# Mutating a minibinder against Streptomyces RusA

The target was the crossover junction endodeoxyribonuclease RusA from Streptomyces, or possibly one domain of it.

Target sequence: MTVYTIALPAGLRLLNSNQRPHHHDRARLTKALRDAAMEAVSEHTALMQALAAAKPGPLFQRAHVLGILRPPSARRADPANWYPSFKAAVDGLVDAGLLADDDHTRLVGPDMRLGEKVKGGQLVLIVRGLAAGEDPLCSVEVAA

Starting binder sequence: SQDKENIYKYNIFFVKRIRKLKAEGDKKGLAEVLFLISYALQYVYAIFSDEKERQYLVDQIEKALND

This is the structural model for those sequences.
């Protein structure tokens, strides 16, 4: 199993669940994040080679995505509040061909965590392919 | 289709990257991008673009290299 780290540019304006920007601005920010994720993939040489080799299929049938928010300040933050930003970025990974779709049968996550401070803030996606039926938390049993 | 839109987006991103690498004088980076364009994305362009569209995309890359 290969793991890919995809870092979006620092300083992108992020969507937060607690904000209510005008609907035009929300759509624009969503598209910008989606496009930024695809562009980050396009700059990843090993990933692009793998994507081309997988065609006409997606790179992964199933994947785990870990989303890391590197916050712009040292303030405490709940990374789950940035889910709309992570969702837009994941849509960009689907556009890039990493998965055929982001439904629950294909995508586990994104799991969201806080990382180290970065000026302007930054989203990082860590993507790993999963075998059929694989649980990315394989050391944990969930009782029926 | 979404695949065709994705090919156009990739092409825009590659043109932008070529111009940046040329401006920085990064010949190694430029060679790596050109290798990627010629190899890793051939199947994407071939599968999802007709010959005229592929020539248009190639022409945009060549224009960036020659600017």

All structures and mutation effects below came from computational assessment of the interface, not from experiments.

## The helical face against target residues 35 to 49

The first variant combined F13D with A40E and was a poorer predicted binder than the starting design. In the binder's first helix, F13 had rested against target M38, E39 and S42, while A40 in the second helix had only grazed target M48. The variant could not be placed reliably, so its contacts were unknown. Trading a ring for a carboxylate beside target E39 probably cost packing and added repulsion, although A40E may also have contributed.

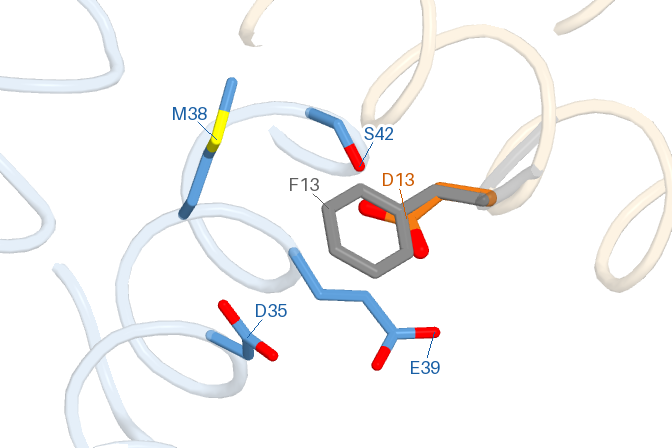
F13D laid onto the earlier pose, with the old side chain in gray, the new one in orange, and target D35, M38, E39 and S42 in blue. Here and below, any dashes link polar atoms that lie close in one sampled model; some don't hold up in repeat predictions, and the text doesn't count them.

K16N, on its own, also gave a poorer predicted binder. Binder K16 had formed a salt bridge with target E39, and after the mutation the binding mode was uncertain. Asparagine is short and neutral, so the loss of that charge pair was the likely cause.

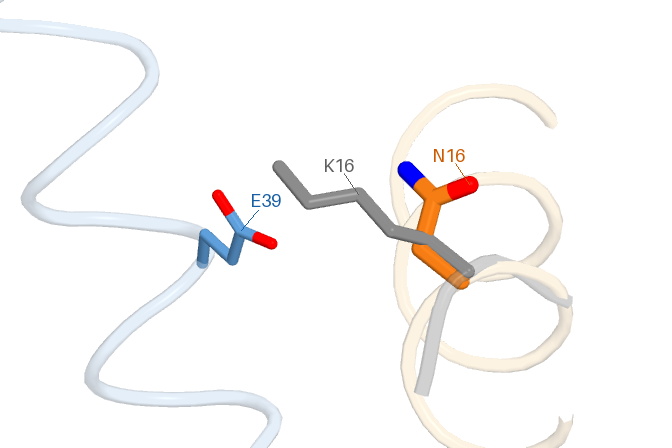
K16N laid onto the earlier pose, beside target E39.

With N6F and F14S together, the design was a poorer predicted binder. Binder N6 had lain against target M38 and D95 and hydrogen-bonded to the D95 backbone, whereas binder F14 had just brushed target S42 and M48. No dependable complex emerged. Phenylalanine cannot make the amide's hydrogen bond, and serine offers little nonpolar surface, so either mutation could have been responsible.

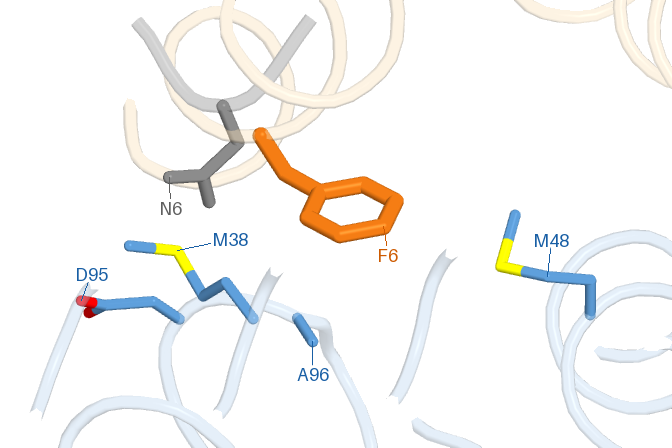
N6F with target M38, M48, D95 and A96.

Pairing R17I with F35W produced a poorer predicted binder. Binder R17 had leaned on target E43, and binder F35 had made only glancing contact with target Q49. The variant's position on the target was unresolved. Removing a positive charge beside a glutamate may have hurt, but that could not be separated from the added bulk of tryptophan.

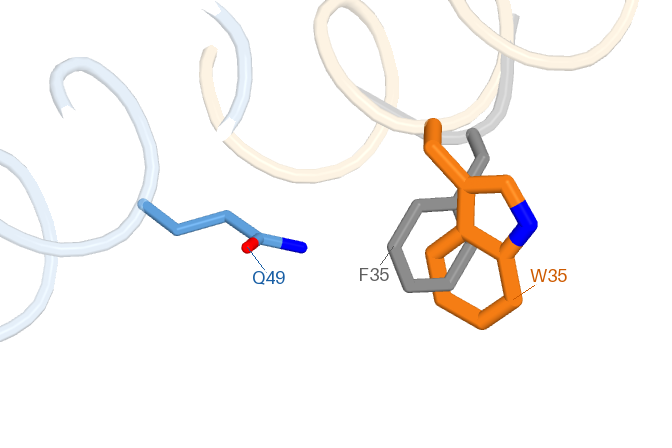
F35W laid onto the earlier pose, near target Q49.

R17K alone made a poorer predicted binder, leaving the starting design as the running best. Lysine preserved the charge of the arginine that had lain against target E43, yet the variant had no trustworthy placement. Arginine's longer reach and broad guanidinium group may have suited this contact better.

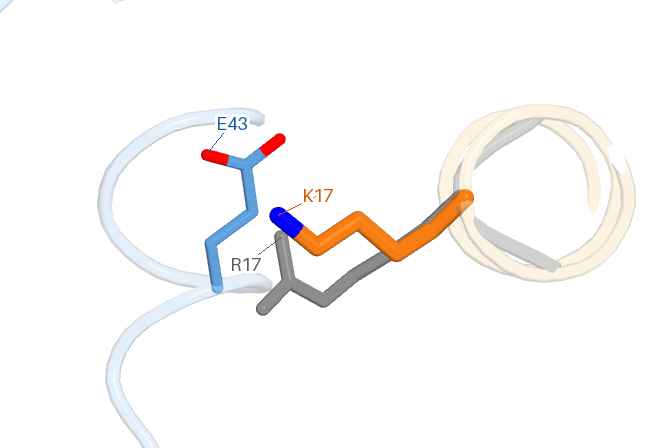
R17K laid onto the earlier pose, beside target E43.

## The patch around target M48 and A52, and the charged flank

Y43M gave a far better predicted binder and became the running best. In the binder's second helix, Y43 had scarcely reached target A52, but M43 settled against target M48, L51, A52 and K55. Methionine is flexible and nonpolar, and it probably followed this largely hydrophobic surface more closely than a rigid ring with a hydroxyl could.

The effect spread beyond the mutated position. Binder F14 and Y39 both gained packing against target M48, and Y39 formed a hydrogen bond to target Q49, while binder N6 lost its contact with target M38.

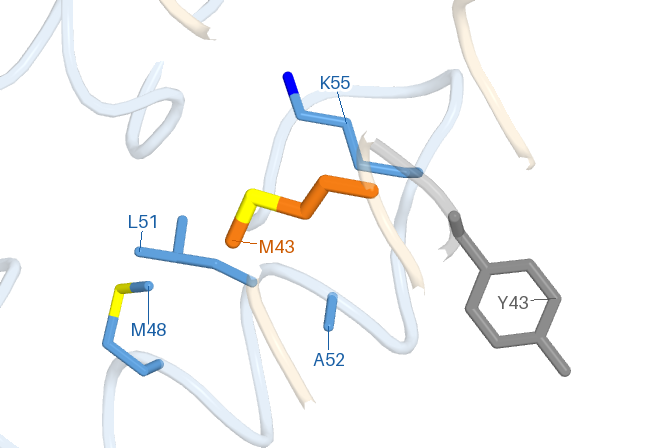
Y43M with target M48, L51, A52 and K55.

On the new M43 background, R17K again yielded a poorer predicted binder. Here binder R17 had both packed against target E43 and formed a salt bridge with it. K17 kept the bridge without the packing, and the hydrogen bond from binder Y39 to target Q49 disappeared. Matching the charge apparently reproduced only part of what arginine did.

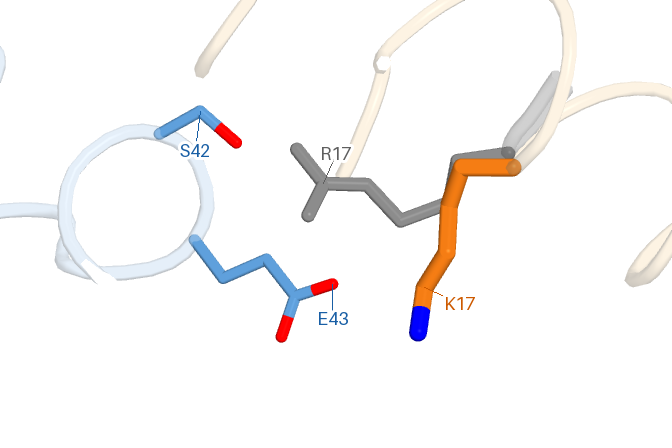
R17K with target S42 and E43.

The K9E variant was a far poorer predicted binder. Binder K9 had formed salt bridges with target D35 and D95 and lain against target M38, despite the like charge of target R34 nearby. With glutamate, no reliable bound arrangement was found. Any attraction to that arginine was probably outweighed by putting a negative charge between the aspartates.

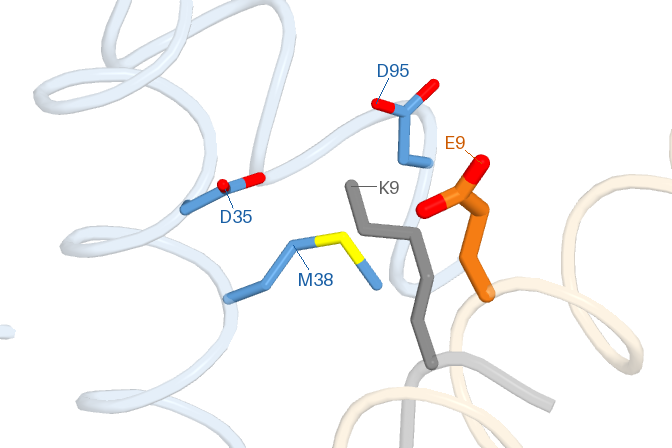
K9E with target D35, M38 and D95.

Y39T resulted in a poorer predicted binder. Binder Y39 had covered target M48, Q49 and A52 and hydrogen-bonded to Q49, whereas T39 only skimmed Q49. Other contacts shifted too: binder N6 and F13 picked up target M38 and S42, respectively, while binder F14, L36 and Q42 lost target S42, E43 and A52. Threonine was presumably too small to span the surface beneath the ring.

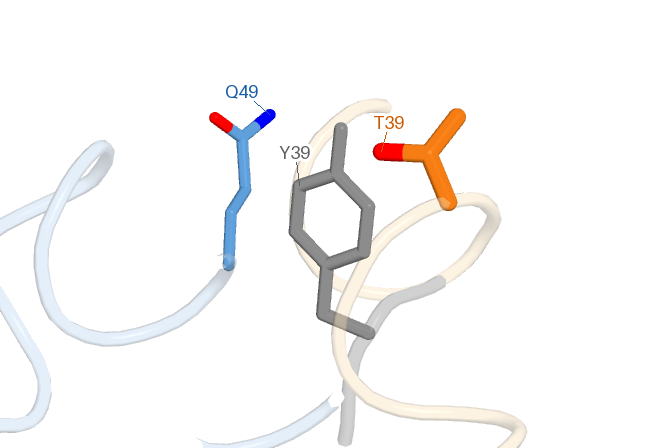
Y39T near target Q49, with the old binder laid onto the new pose.

R17K combined with F35I made a better predicted binder, and both mutations joined Y43M in the running best. As before, binder K17 retained the salt bridge to target E43 but lost the packing. Binder F35 had lacked any steady target contact, while I35 lightly touched target T45, and neighbouring binder L36 gained contact with target S42.

Because R17K alone had been unfavorable on this same background, the comparison pointed to F35I as the source of the gain. Its faint contact hardly explained the result, though the smaller side chain may have let the second helix sit more comfortably.

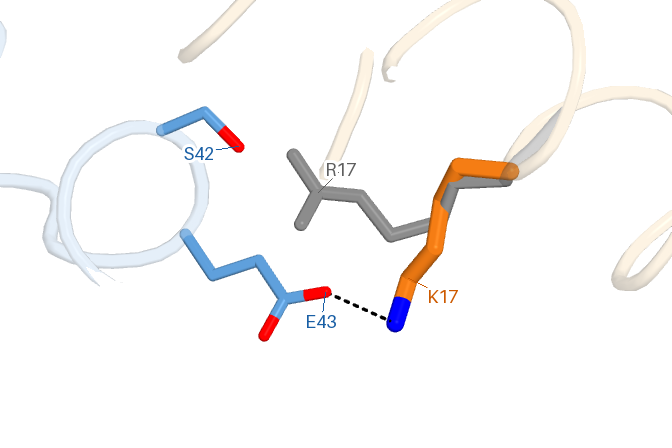
R17K, from the variant that also carried F35I, with target S42 and E43.

## The first helix against target M38 and D95

F13R turned the running best into a far poorer predicted binder. The ring of binder F13 had lain across target D35, M38 and E39, and the arginine variant could not be positioned with confidence. Nearby acids might seem to invite a positive charge, but variants with either charge at this position had now fared badly. The site probably favored a flat, nonpolar side chain over the methionine.

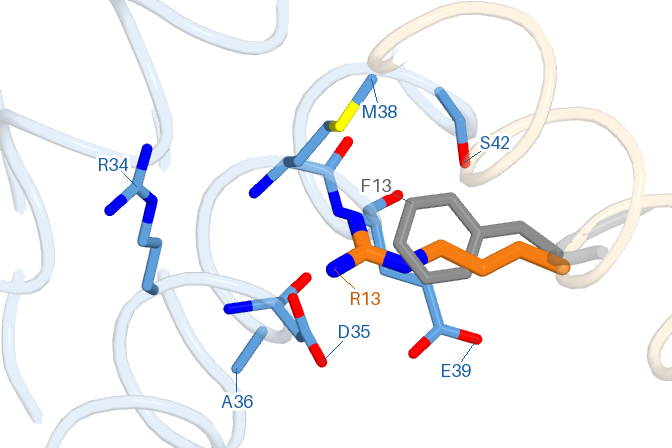
F13R laid onto the earlier pose, with target residues including D35, M38, E39 and S42.

The variant carrying N6Y and A46G was a far poorer predicted binder as well. Binder Y6 contacted target M38 and D95 but lacked the hydrogen bond that N6 had made to the D95 backbone. Binder G46 lost alanine's contact with target K55. Also gone were the salt bridge from binder D3 to target K55 and the packing of binder F13 and F14 against target D35 and M48, respectively. The missing hydrogen bond and glycine's tendency to destabilize helices were both plausible causes.

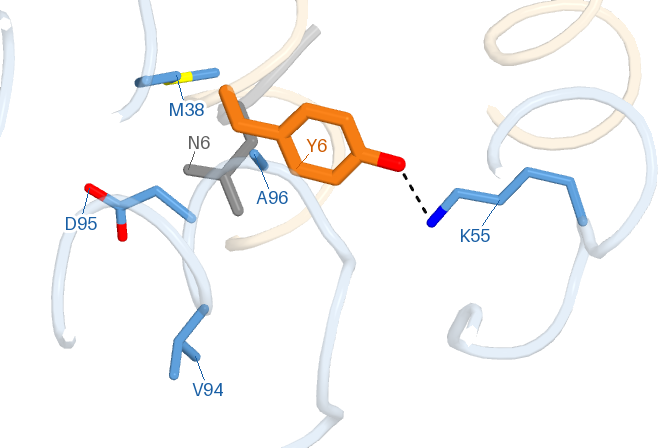
N6Y with target M38, K55, V94, D95 and A96.

N6D plus K16R likewise gave a far poorer predicted binder. Binder N6 had bonded to the backbone of target D95, and binder K16 had paired with target E39, but the variant's placement was too uncertain to assign contacts. Aspartate lacks asparagine's hydrogen-bond donor and could repel target D95, whereas arginine keeps lysine's charge. That made N6D the likelier cause on chemical grounds, although neither mutation was tested alone.

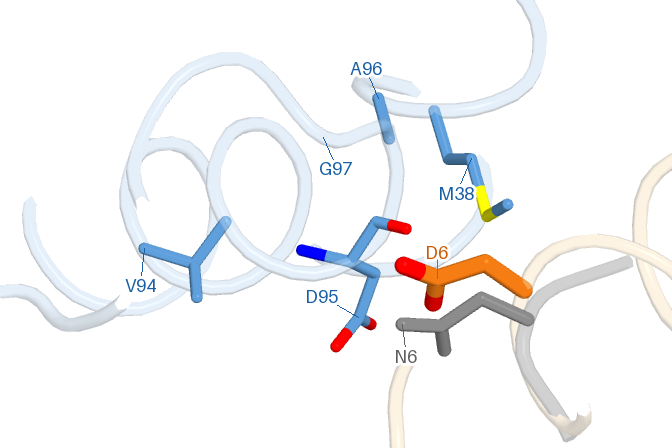
N6D laid onto the earlier pose, with target M38, V94, D95, A96 and G97.

## Around target T45 and Q49, and the interface edges

Y39F left the design about as good a predicted binder as before, and the running best kept tyrosine. Binder F39 still covered target M48, Q49 and A52, giving up only the hydrogen bond to Q49. Taken with Y39T, this suggested that the ring did the useful work and the hydroxyl was dispensable.

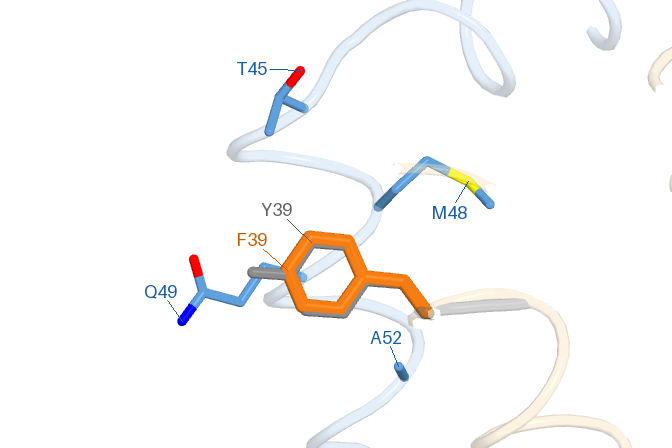
Y39F with target T45, M48, Q49 and A52.

L36N produced a better predicted binder and was carried forward into the running best. Binder L36 had rested against target S42, E43, T45 and M48. N36 stayed against T45 and formed hydrogen bonds to it and to the backbone of target S42. These polar partners probably suited a compact amide better than a hydrocarbon. The gain came despite the loss of the salt bridge from binder D3 to target K55 and the hydrogen bond from binder Y39 to target Q49.

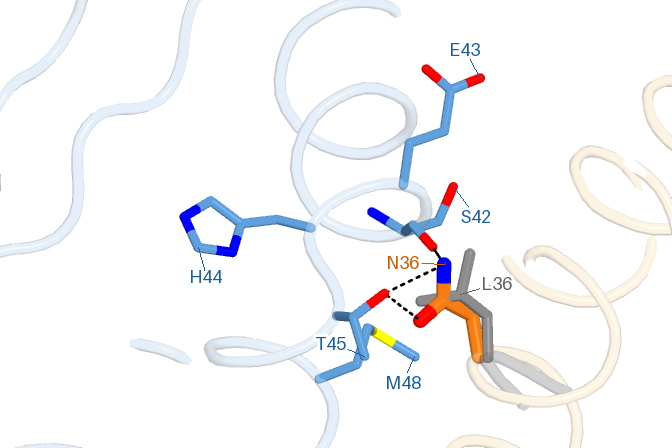
L36N with target S42, E43, H44, T45 and M48.

At the same position, N36Y made a far poorer predicted binder. Binder Y36 lay against target S42, E43 and T45 and bonded to the E43 backbone, and binder Y39 regained its bond to target Q49. However, asparagine's hydrogen bonds to target S42 and T45 were gone. Tyrosine probably carried its polar group too far out to replace them, and its bulk may have fitted awkwardly.

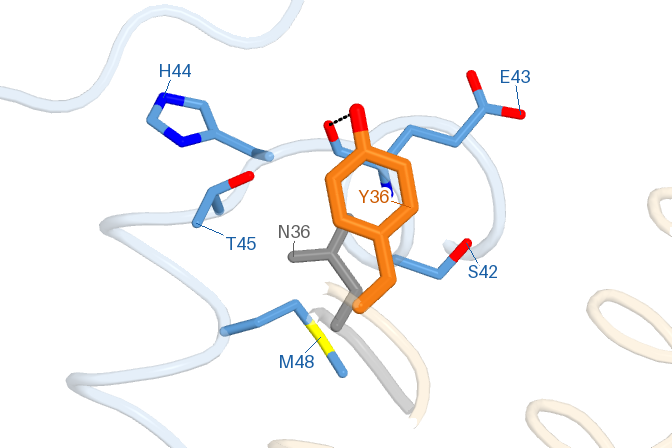
N36Y with target S42, E43, H44, T45 and M48.

Introducing D3L together with K17R led to a poorer predicted binder. Binder L3, like D3, was only marginally in touch with target K55 and P56. Binder R17 recovered its packing against target E43 alongside the salt bridge, but binder I47 lost contact with target P56. Since arginine had outperformed lysine in the earlier single mutations, D3L was the more plausible cause, though this variant did not isolate it.

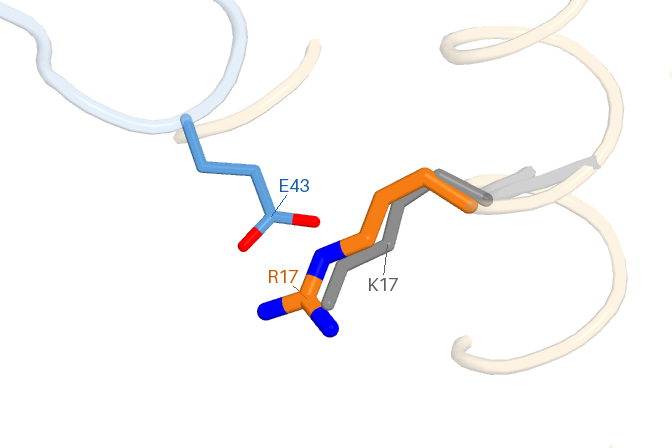
K17R beside target E43.

With N36T, the design was a comparable predicted binder, so the running best retained asparagine. Binder T36 kept the hydrogen bond and packing with target T45 and added contact with target M48, but lost the bond to the target S42 backbone. Binder F13 gained target S42, and binder Y39 exchanged target A52 for T45. A small side chain able to hydrogen-bond to target T45 appeared to be what set asparagine and threonine apart from leucine and tyrosine.

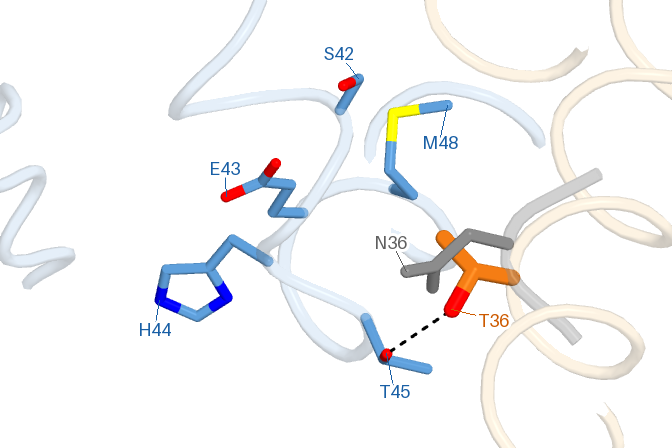
N36T with target S42, E43, H44, T45 and M48.

## The whole interface

The overall best design carried R17K, F35I, L36N and Y43M. It was a far better predicted binder than the starting design, and its interface was modelled with confidence.

Final binder sequence: SQDKENIYKYNIFFVKKIRKLKAEGDKKGLAEVLINISYALQMVYAIFSDEKERQYLVDQIEKALND

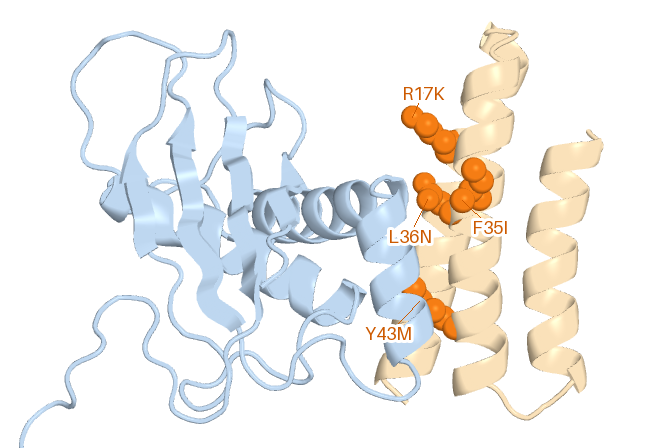
The final complex, with the target in pale blue, the binder in pale orange, and side chains that differ from the start as orange spheres.

On the binder's first helix, the predictions favored aromatic packing bordered by positive charge. Binder Y10, F13 and F14 together covered the surface around target M38, S42 and M48, although Y10 was never mutated. Binder K9 paired with target D35 and D95, K16 with target E39, and K17 with target E43, where arginine did better in direct comparisons. Binder N6 supplied a hydrogen bond to the target D95 backbone and seemed worth keeping, though it was only ever changed alongside another residue.

On the second helix, the predictions favored a flexible nonpolar methionine at binder position 43 against target M48, L51, A52 and K55, an aromatic ring at binder position 39, and a small polar residue at binder position 36 to bond with target T45. Isoleucine was preferred to phenylalanine at binder position 35, at least alongside K17. The things to avoid in the binder were reversing the charge at position 9, removing it at 16, putting a charged residue at 13, shrinking 39 to threonine, and placing tyrosine at 36 or 43.